Q: The target is ribosome-binding factor A from Chlamydia pneumoniae.

Target sequence: MTENRRIKRVNALLQEAIAKVILKDVKHPKISNLWITVTRVSLSKDLHSARVYVSVMPHENTKEEALEALKVSAGFIAHRASKNVVLKYFPELHFYLDDIFSPQDYIENLLWQIQEKEKS

Starting minibinder: MSFRDIVVEELDDVNLTSSELIALDAIIFYFYRTSSNYESEGAFNILREVLKAFKKIIKKNGKKATKVVKKFLKKPGSTSEELLKEMQKLAQ

Here is the predicted structure of the unmutated complex.
Amino acid sequence: MTENRRIKRVNALLQEAIAKVILKDVKHPKISNLWITVTRVSLSKDLHSARVYVSVMPHENTKEEALEALKVSAGFIAHRASKNVVLKYFPELHFYLDDIFSPQDYIENLLWQIQEKEKS
Amino acid sequence: MSFRDIVVEELDDVNLTSSELIALDAIIFYFYRTSSNYESEGAFNILREVLKAFKKIIKKNGKKATKVVKKFLKKPGSTSEELLKEMQKLAQ
């Protein structure tokens, strides 16, 4: 119906594909024993790049090293994720930490994401 | 050993949808928040059983798994043992 809904669907597909690769395929020693959540993906208007926002658990002592490991792994993540998404070409990935300060805000965001995924 | 190691071990044979991945994230975040020693043997054992139940529900109907997790996370003061009981009930 609208282009905004198409962009949201592509962002959700990217989020799914990237999250799966980070969980199952990334073996980097700085992130291998951490839990990394992809909280949102923002595809650029020209479709060539995507901003990938992540949250790291445990939170305060590890997030900067985890972010650096993700940046180093960006090409590997993009390559593996591209096999799970039907796109003309897969965007270049740029990783950022999400600014989530409250456990309550994080849970509410996850619950909201589940509700949005269950809509058509 | 970490919660991630347990997740990979228990869910290696399952393809998760985006909604199921979000539900998994919510479960893991819950364990980080509520475990007094979140990398303890006790917490790992409970998480293994939660993930086994989660996998059974997904194989039957993945929407039920996300609904149970959503409902449980809205309850204040709930414990990981209560989550396990709810998940096991639905897995049967």

All structures and effects here are computed predictions, unconfirmed by experiment.

Binder S18 hydrogen-bonds to target E16 and K117. How does S to A at position 18 affect binding?

A: Predicted binding is essentially unaltered, so the starting design remains the template. A18 rests against target A12 and K117 and keeps the backbone bond to E16, suggesting the hydroxyl is dispensable here.

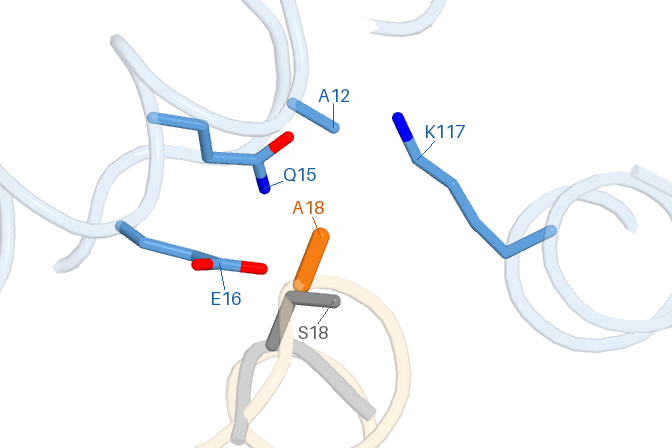
S to A at position 18, with the old side chain gray, the new one orange, and target A12, Q15, E16 and K117 blue. Here and below, any dashes link polar atoms that lie close in one sampled model; the text counts only contacts that most of the models share.

Q: Next come R to T at position 4, L to Y at 11 and K to W at 74. R4 hydrogen-bonds to the target backbone at I22, L23, V26 and S32, L11 grazes target K24, and K74 touches target L111. Enhancing, neutral or detrimental?

A: Detrimental, by prediction. T4 bonds to the backbone of target L34 instead, Y11 remains peripheral, and W74 has no stable partner. Losing arginine's bonds may matter, though no substitution is isolated.

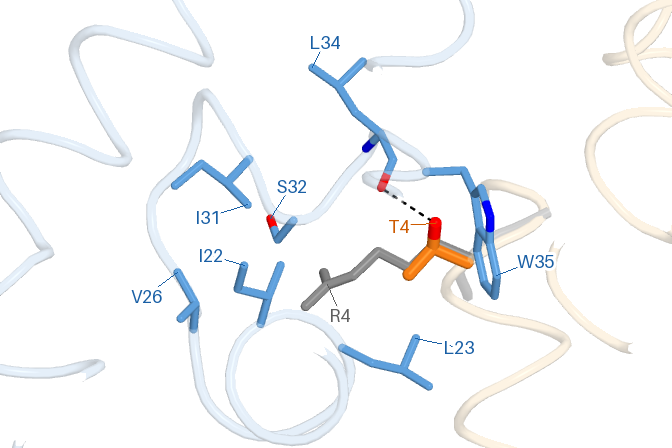
R to T at position 4, with target I22, L23, V26, S32 and L34.

Q: Binder F29 lies against target M57, P103, Y106 and I107. Does F to K at position 29 make a stronger or weaker binder?

A: A stronger one in the model, and it becomes the template. K29 hydrogen-bonds to target S55 and contacts M57, Y106 and L110. Lysine probably suits this partly polar patch because its carbon chain packs while its amine reaches a hydroxyl.

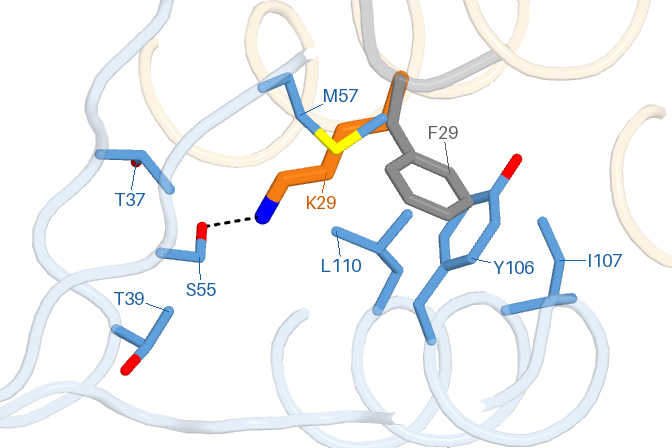
F to K at position 29, with target S55, M57, Y106 and L110.

Q: With K29 bonded to target S55 and K74 touching target L111, does K to G at position 29 plus K to Y at 74 leave less affinity?

A: Yes, predicted affinity falls. G29 only skims the target, while Y74 hydrogen-bonds to target E108. That gain plausibly fails to replace K29's packing and bond, although the two effects are entangled.

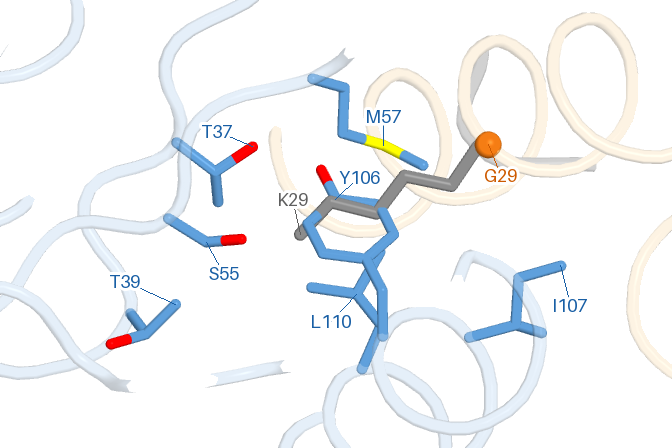
K to G at position 29, with target S55, M57 and Y106.

Q: Take D to T at position 25, I to M at 28 and L to A at 84. D25 hydrogen-bonds to target W35, I28 leans on that same ring, and L84 is outside the interface. Tighter, looser or the same?

A: Slightly tighter, as computed, and all three enter the template. T25 hydrogen-bonds to target T37 and touches W35 and T39, M28 spans target W35 and M57, and A84 stays uninvolved. A closer fit against these target strands may explain the small shared gain.

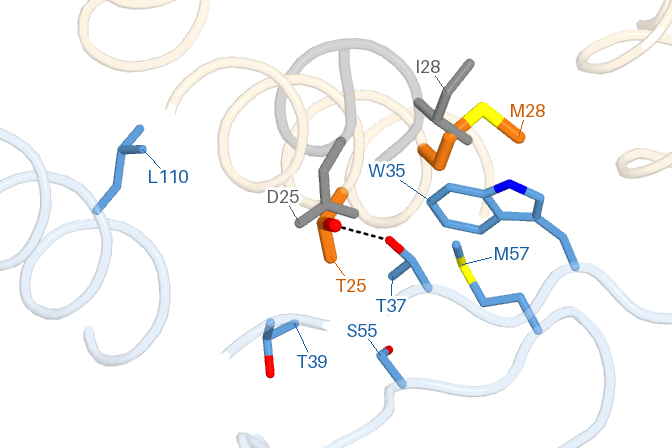
D to T at position 25 and I to M at 28, with target W35, T37, T39 and M57.

Q: Binder L24 sits on target W35, and K74 now just brushes target L111. What is the effect of L to V at position 24 with K to Y at 74?

A: Very unfavourable: predicted binding suffers greatly. The binder adopts a different pose, with V24 still on target W35 and Y74 against target F101, Y106 and N109. Tyrosine may favour a competing arrangement, or the shorter valine may loosen the original one.

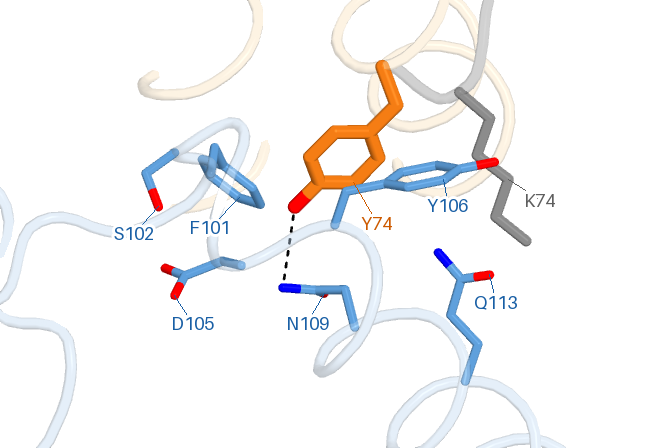
K to Y at position 74, with the old binder overlaid on the new pose near target F101, Y106 and N109.

Q: How would you classify R to M at position 4, M to I at 28 and Y to M at 32? R4 bonds to the target backbone, M28 contacts target W35 and M57, and Y32 contacts target M57 and P58.

A: Strongly detrimental to modelled affinity. M4 lies along target S32 to W35 without those bonds, I28 loses target M57, and M32 keeps tyrosine's partners. Methionine's inability to replace arginine's hydrogen bonds is one likely contributor.

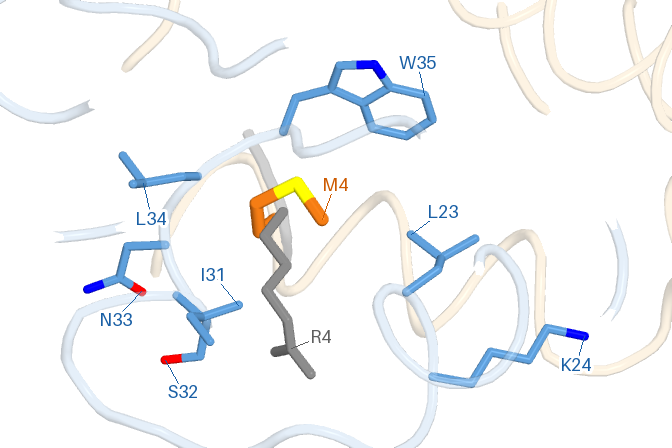
R to M at position 4, with target L23, S32, N33, L34 and W35.

Q: Binder F3 touches target P58, and S19 scarcely reaches target K117. Is a mutant with F to V at position 3 and S to Y at 19 stronger or weaker?

A: It is predicted to be stronger, and becomes the template. Neither new residue holds a steady target contact, so their own interactions don't explain this. The pose shifts, with binder R4 regaining bonds to target I22 and V26 and binder T25 meeting target F101, so the benefit may be indirect.

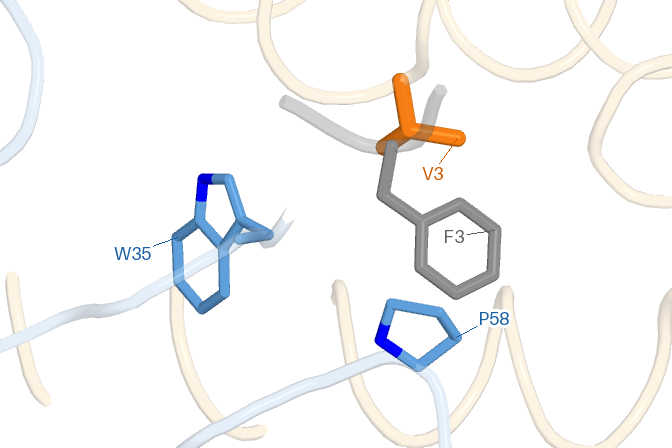
F to V at position 3, with target W35 and P58.

Q: Binder A26 now rests on target F101. Does A to G at position 26 cost affinity?

A: No, expected affinity is about the same, and the template keeps alanine. G26 hardly reaches target F101, while binder T25 and R33 gain hydrogen bonds to target T37 and Q104 respectively, perhaps offsetting the missing methyl.

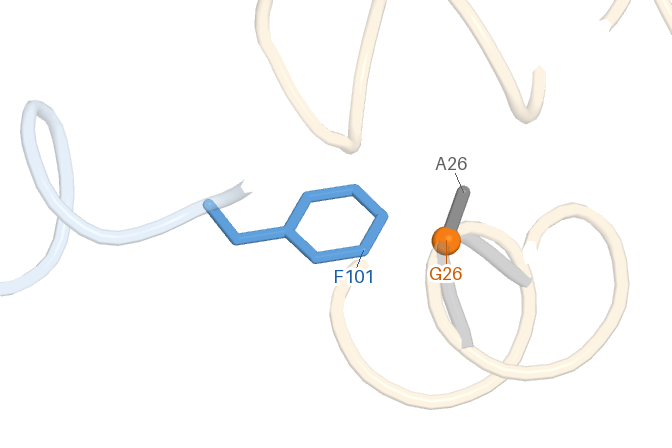
A to G at position 26, with target F101.

Q: Binder R4 bonds to the backbone of target I22, L23, V26 and S32. What is the verdict on R to Y at position 4?

A: Far looser by prediction, with no reliable pose from which to read contacts. Arginine's branched tip can donate hydrogen bonds to several backbone carbonyls at once, an anchoring role tyrosine probably cannot fill.

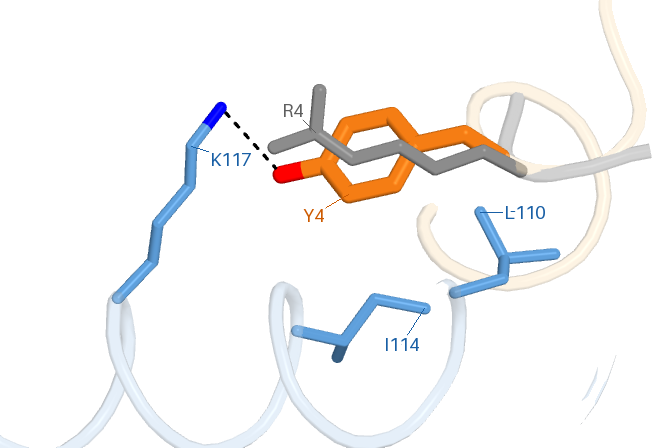
R to Y at position 4, with the old binder overlaid on the new pose near target L110, I114 and K117.

Q: What happens with S to A at position 18, M to A at 28 and K to F at 29? S18 meets target A12, Q15 and E16, M28 covers target W35 and M57, and K29 reaches target S55, M57 and F101.

A: Computed binding suffers severely, and the mutant cannot be placed with confidence. Since alanine at 18 is neutral in the starting design, suspicion falls on losing methionine's packing and lysine's amine.

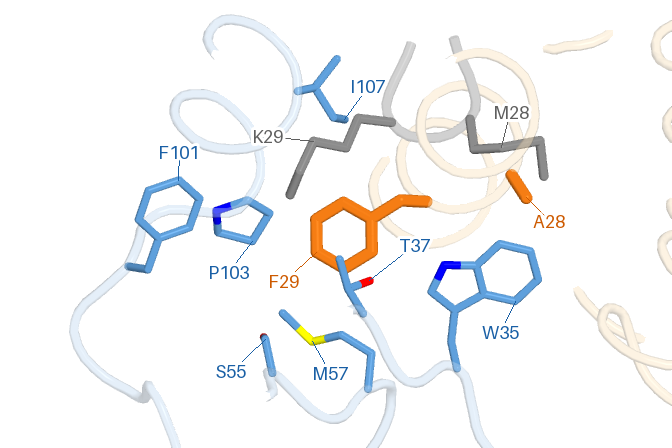
K to F at position 29 and M to A at 28, with target W35, S55, M57 and F101.

Q: Is K to D at position 29, replacing the lysine bonded to target S55, enhancing, neutral or detrimental?

A: Detrimental in the prediction. D29 still touches target M57 and F101 and bonds to H59, but loses S55 and sits near target D99. Repulsion between the two carboxylates probably adds to the cost.

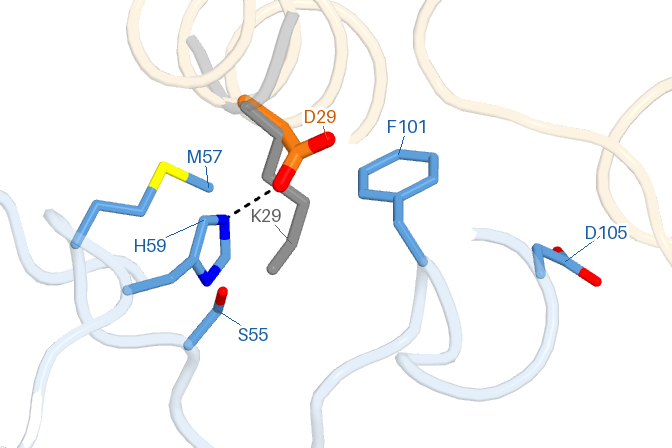
K to D at position 29, with target S55, M57, H59 and F101.

Q: Binder T79, in a loop, makes glancing contact with target Q104. Does T to Y at position 79 strengthen or weaken binding?

A: The mutant is modelled as much weaker. Y79 meets target L111 in a shifted pose, and binder D12 loses its salt bridge to target K24. The bulky ring may draw the binder out of position.

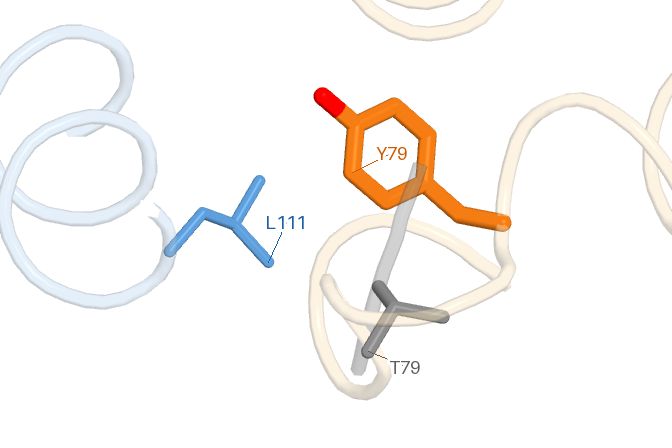
T to Y at position 79, with the old binder overlaid on the new pose near target L111.

Q: Binder T25 nestles among target T37, T39 and F101. Does the mutant with T to D at position 25 retain less affinity?

A: Yes, it is predicted to retain less. D25 hydrogen-bonds to target W35 and S55 but leaves T39 and F101. Partly burying a charge may cost more than those bonds repay.

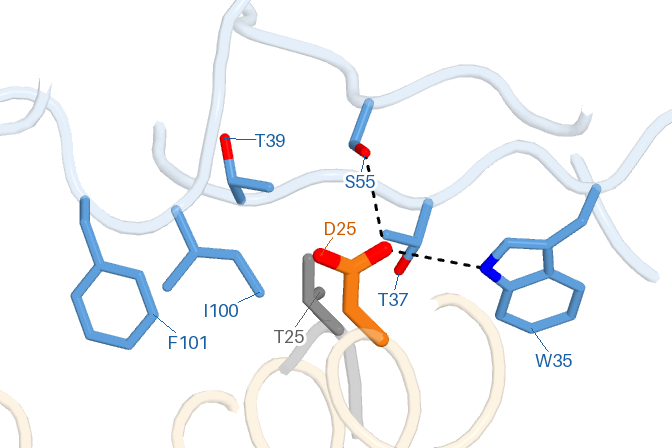
T to D at position 25, with target W35, T37, T39, S55 and F101.

Q: Binder I22 presses on target I100 and F101, while T66 has no lasting target contact. Is binding tighter, looser or the same with I to A at position 22 and T to L at 66?

A: Looser, as modelled. The pose shifts, placing A22 on target L110 and L66 on target L110, L111 and I114. Moving hydrophobic bulk between binder helices may encourage a poorer fit, but neither substitution can be singled out.

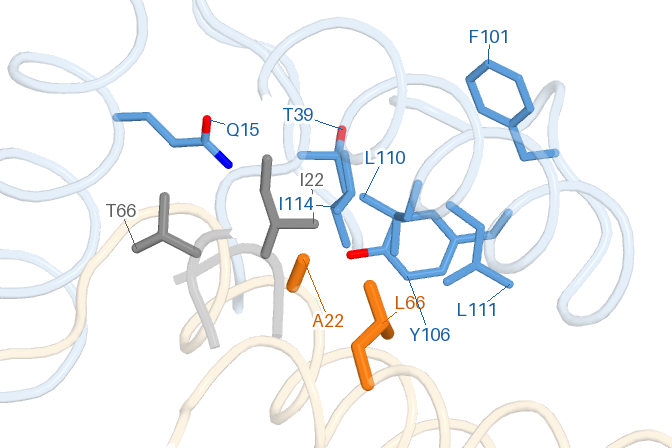
I to A at position 22 and T to L at 66, with target F101, L110, L111 and I114.

Q: Which design is best overall?

A: The template carrying F to V at position 3, S to Y at 19, D to T at 25, I to M at 28, F to K at 29 and L to A at 84. It is predicted to bind far better than the start, with moderate confidence in its interface.

Its sequence: MSVRDIVVEELDDVNLTSYELIALTAIMKYFYRTSSNYESEGAFNILREVLKAFKKIIKKNGKKATKVVKKFLKKPGSTSEELAKEMQKLAQ

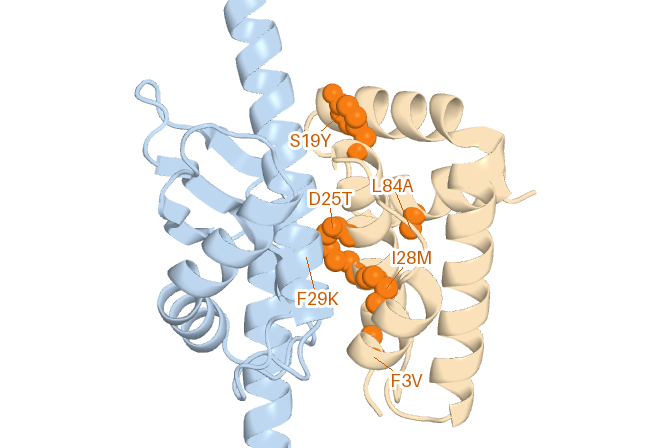
The whole final complex, with the target pale blue, the binder pale orange and side chains that differ from the start as orange spheres.

Q: What does this target want from a binder?

A: The predictions favour arginine at position 4 in the first helix, bonding to the target backbone from I22 to S32. On the second helix, they favour lysine at 29 reaching target S55 and uncharged threonine at 25 against target T37, T39 and F101. Hydrophobic side chains at 22, 24 and 28 cover target I100, F101, W35 and M57, though their support comes only from combined substitutions. Positions 18 and 26 tolerate trimming.

The predictions argue against replacing R4, putting aspartate at 25 or 29, or putting tyrosine at 79. They also suggest caution with bulky hydrophobic residues at 66 and 74, where new contacts need not mean a better interface.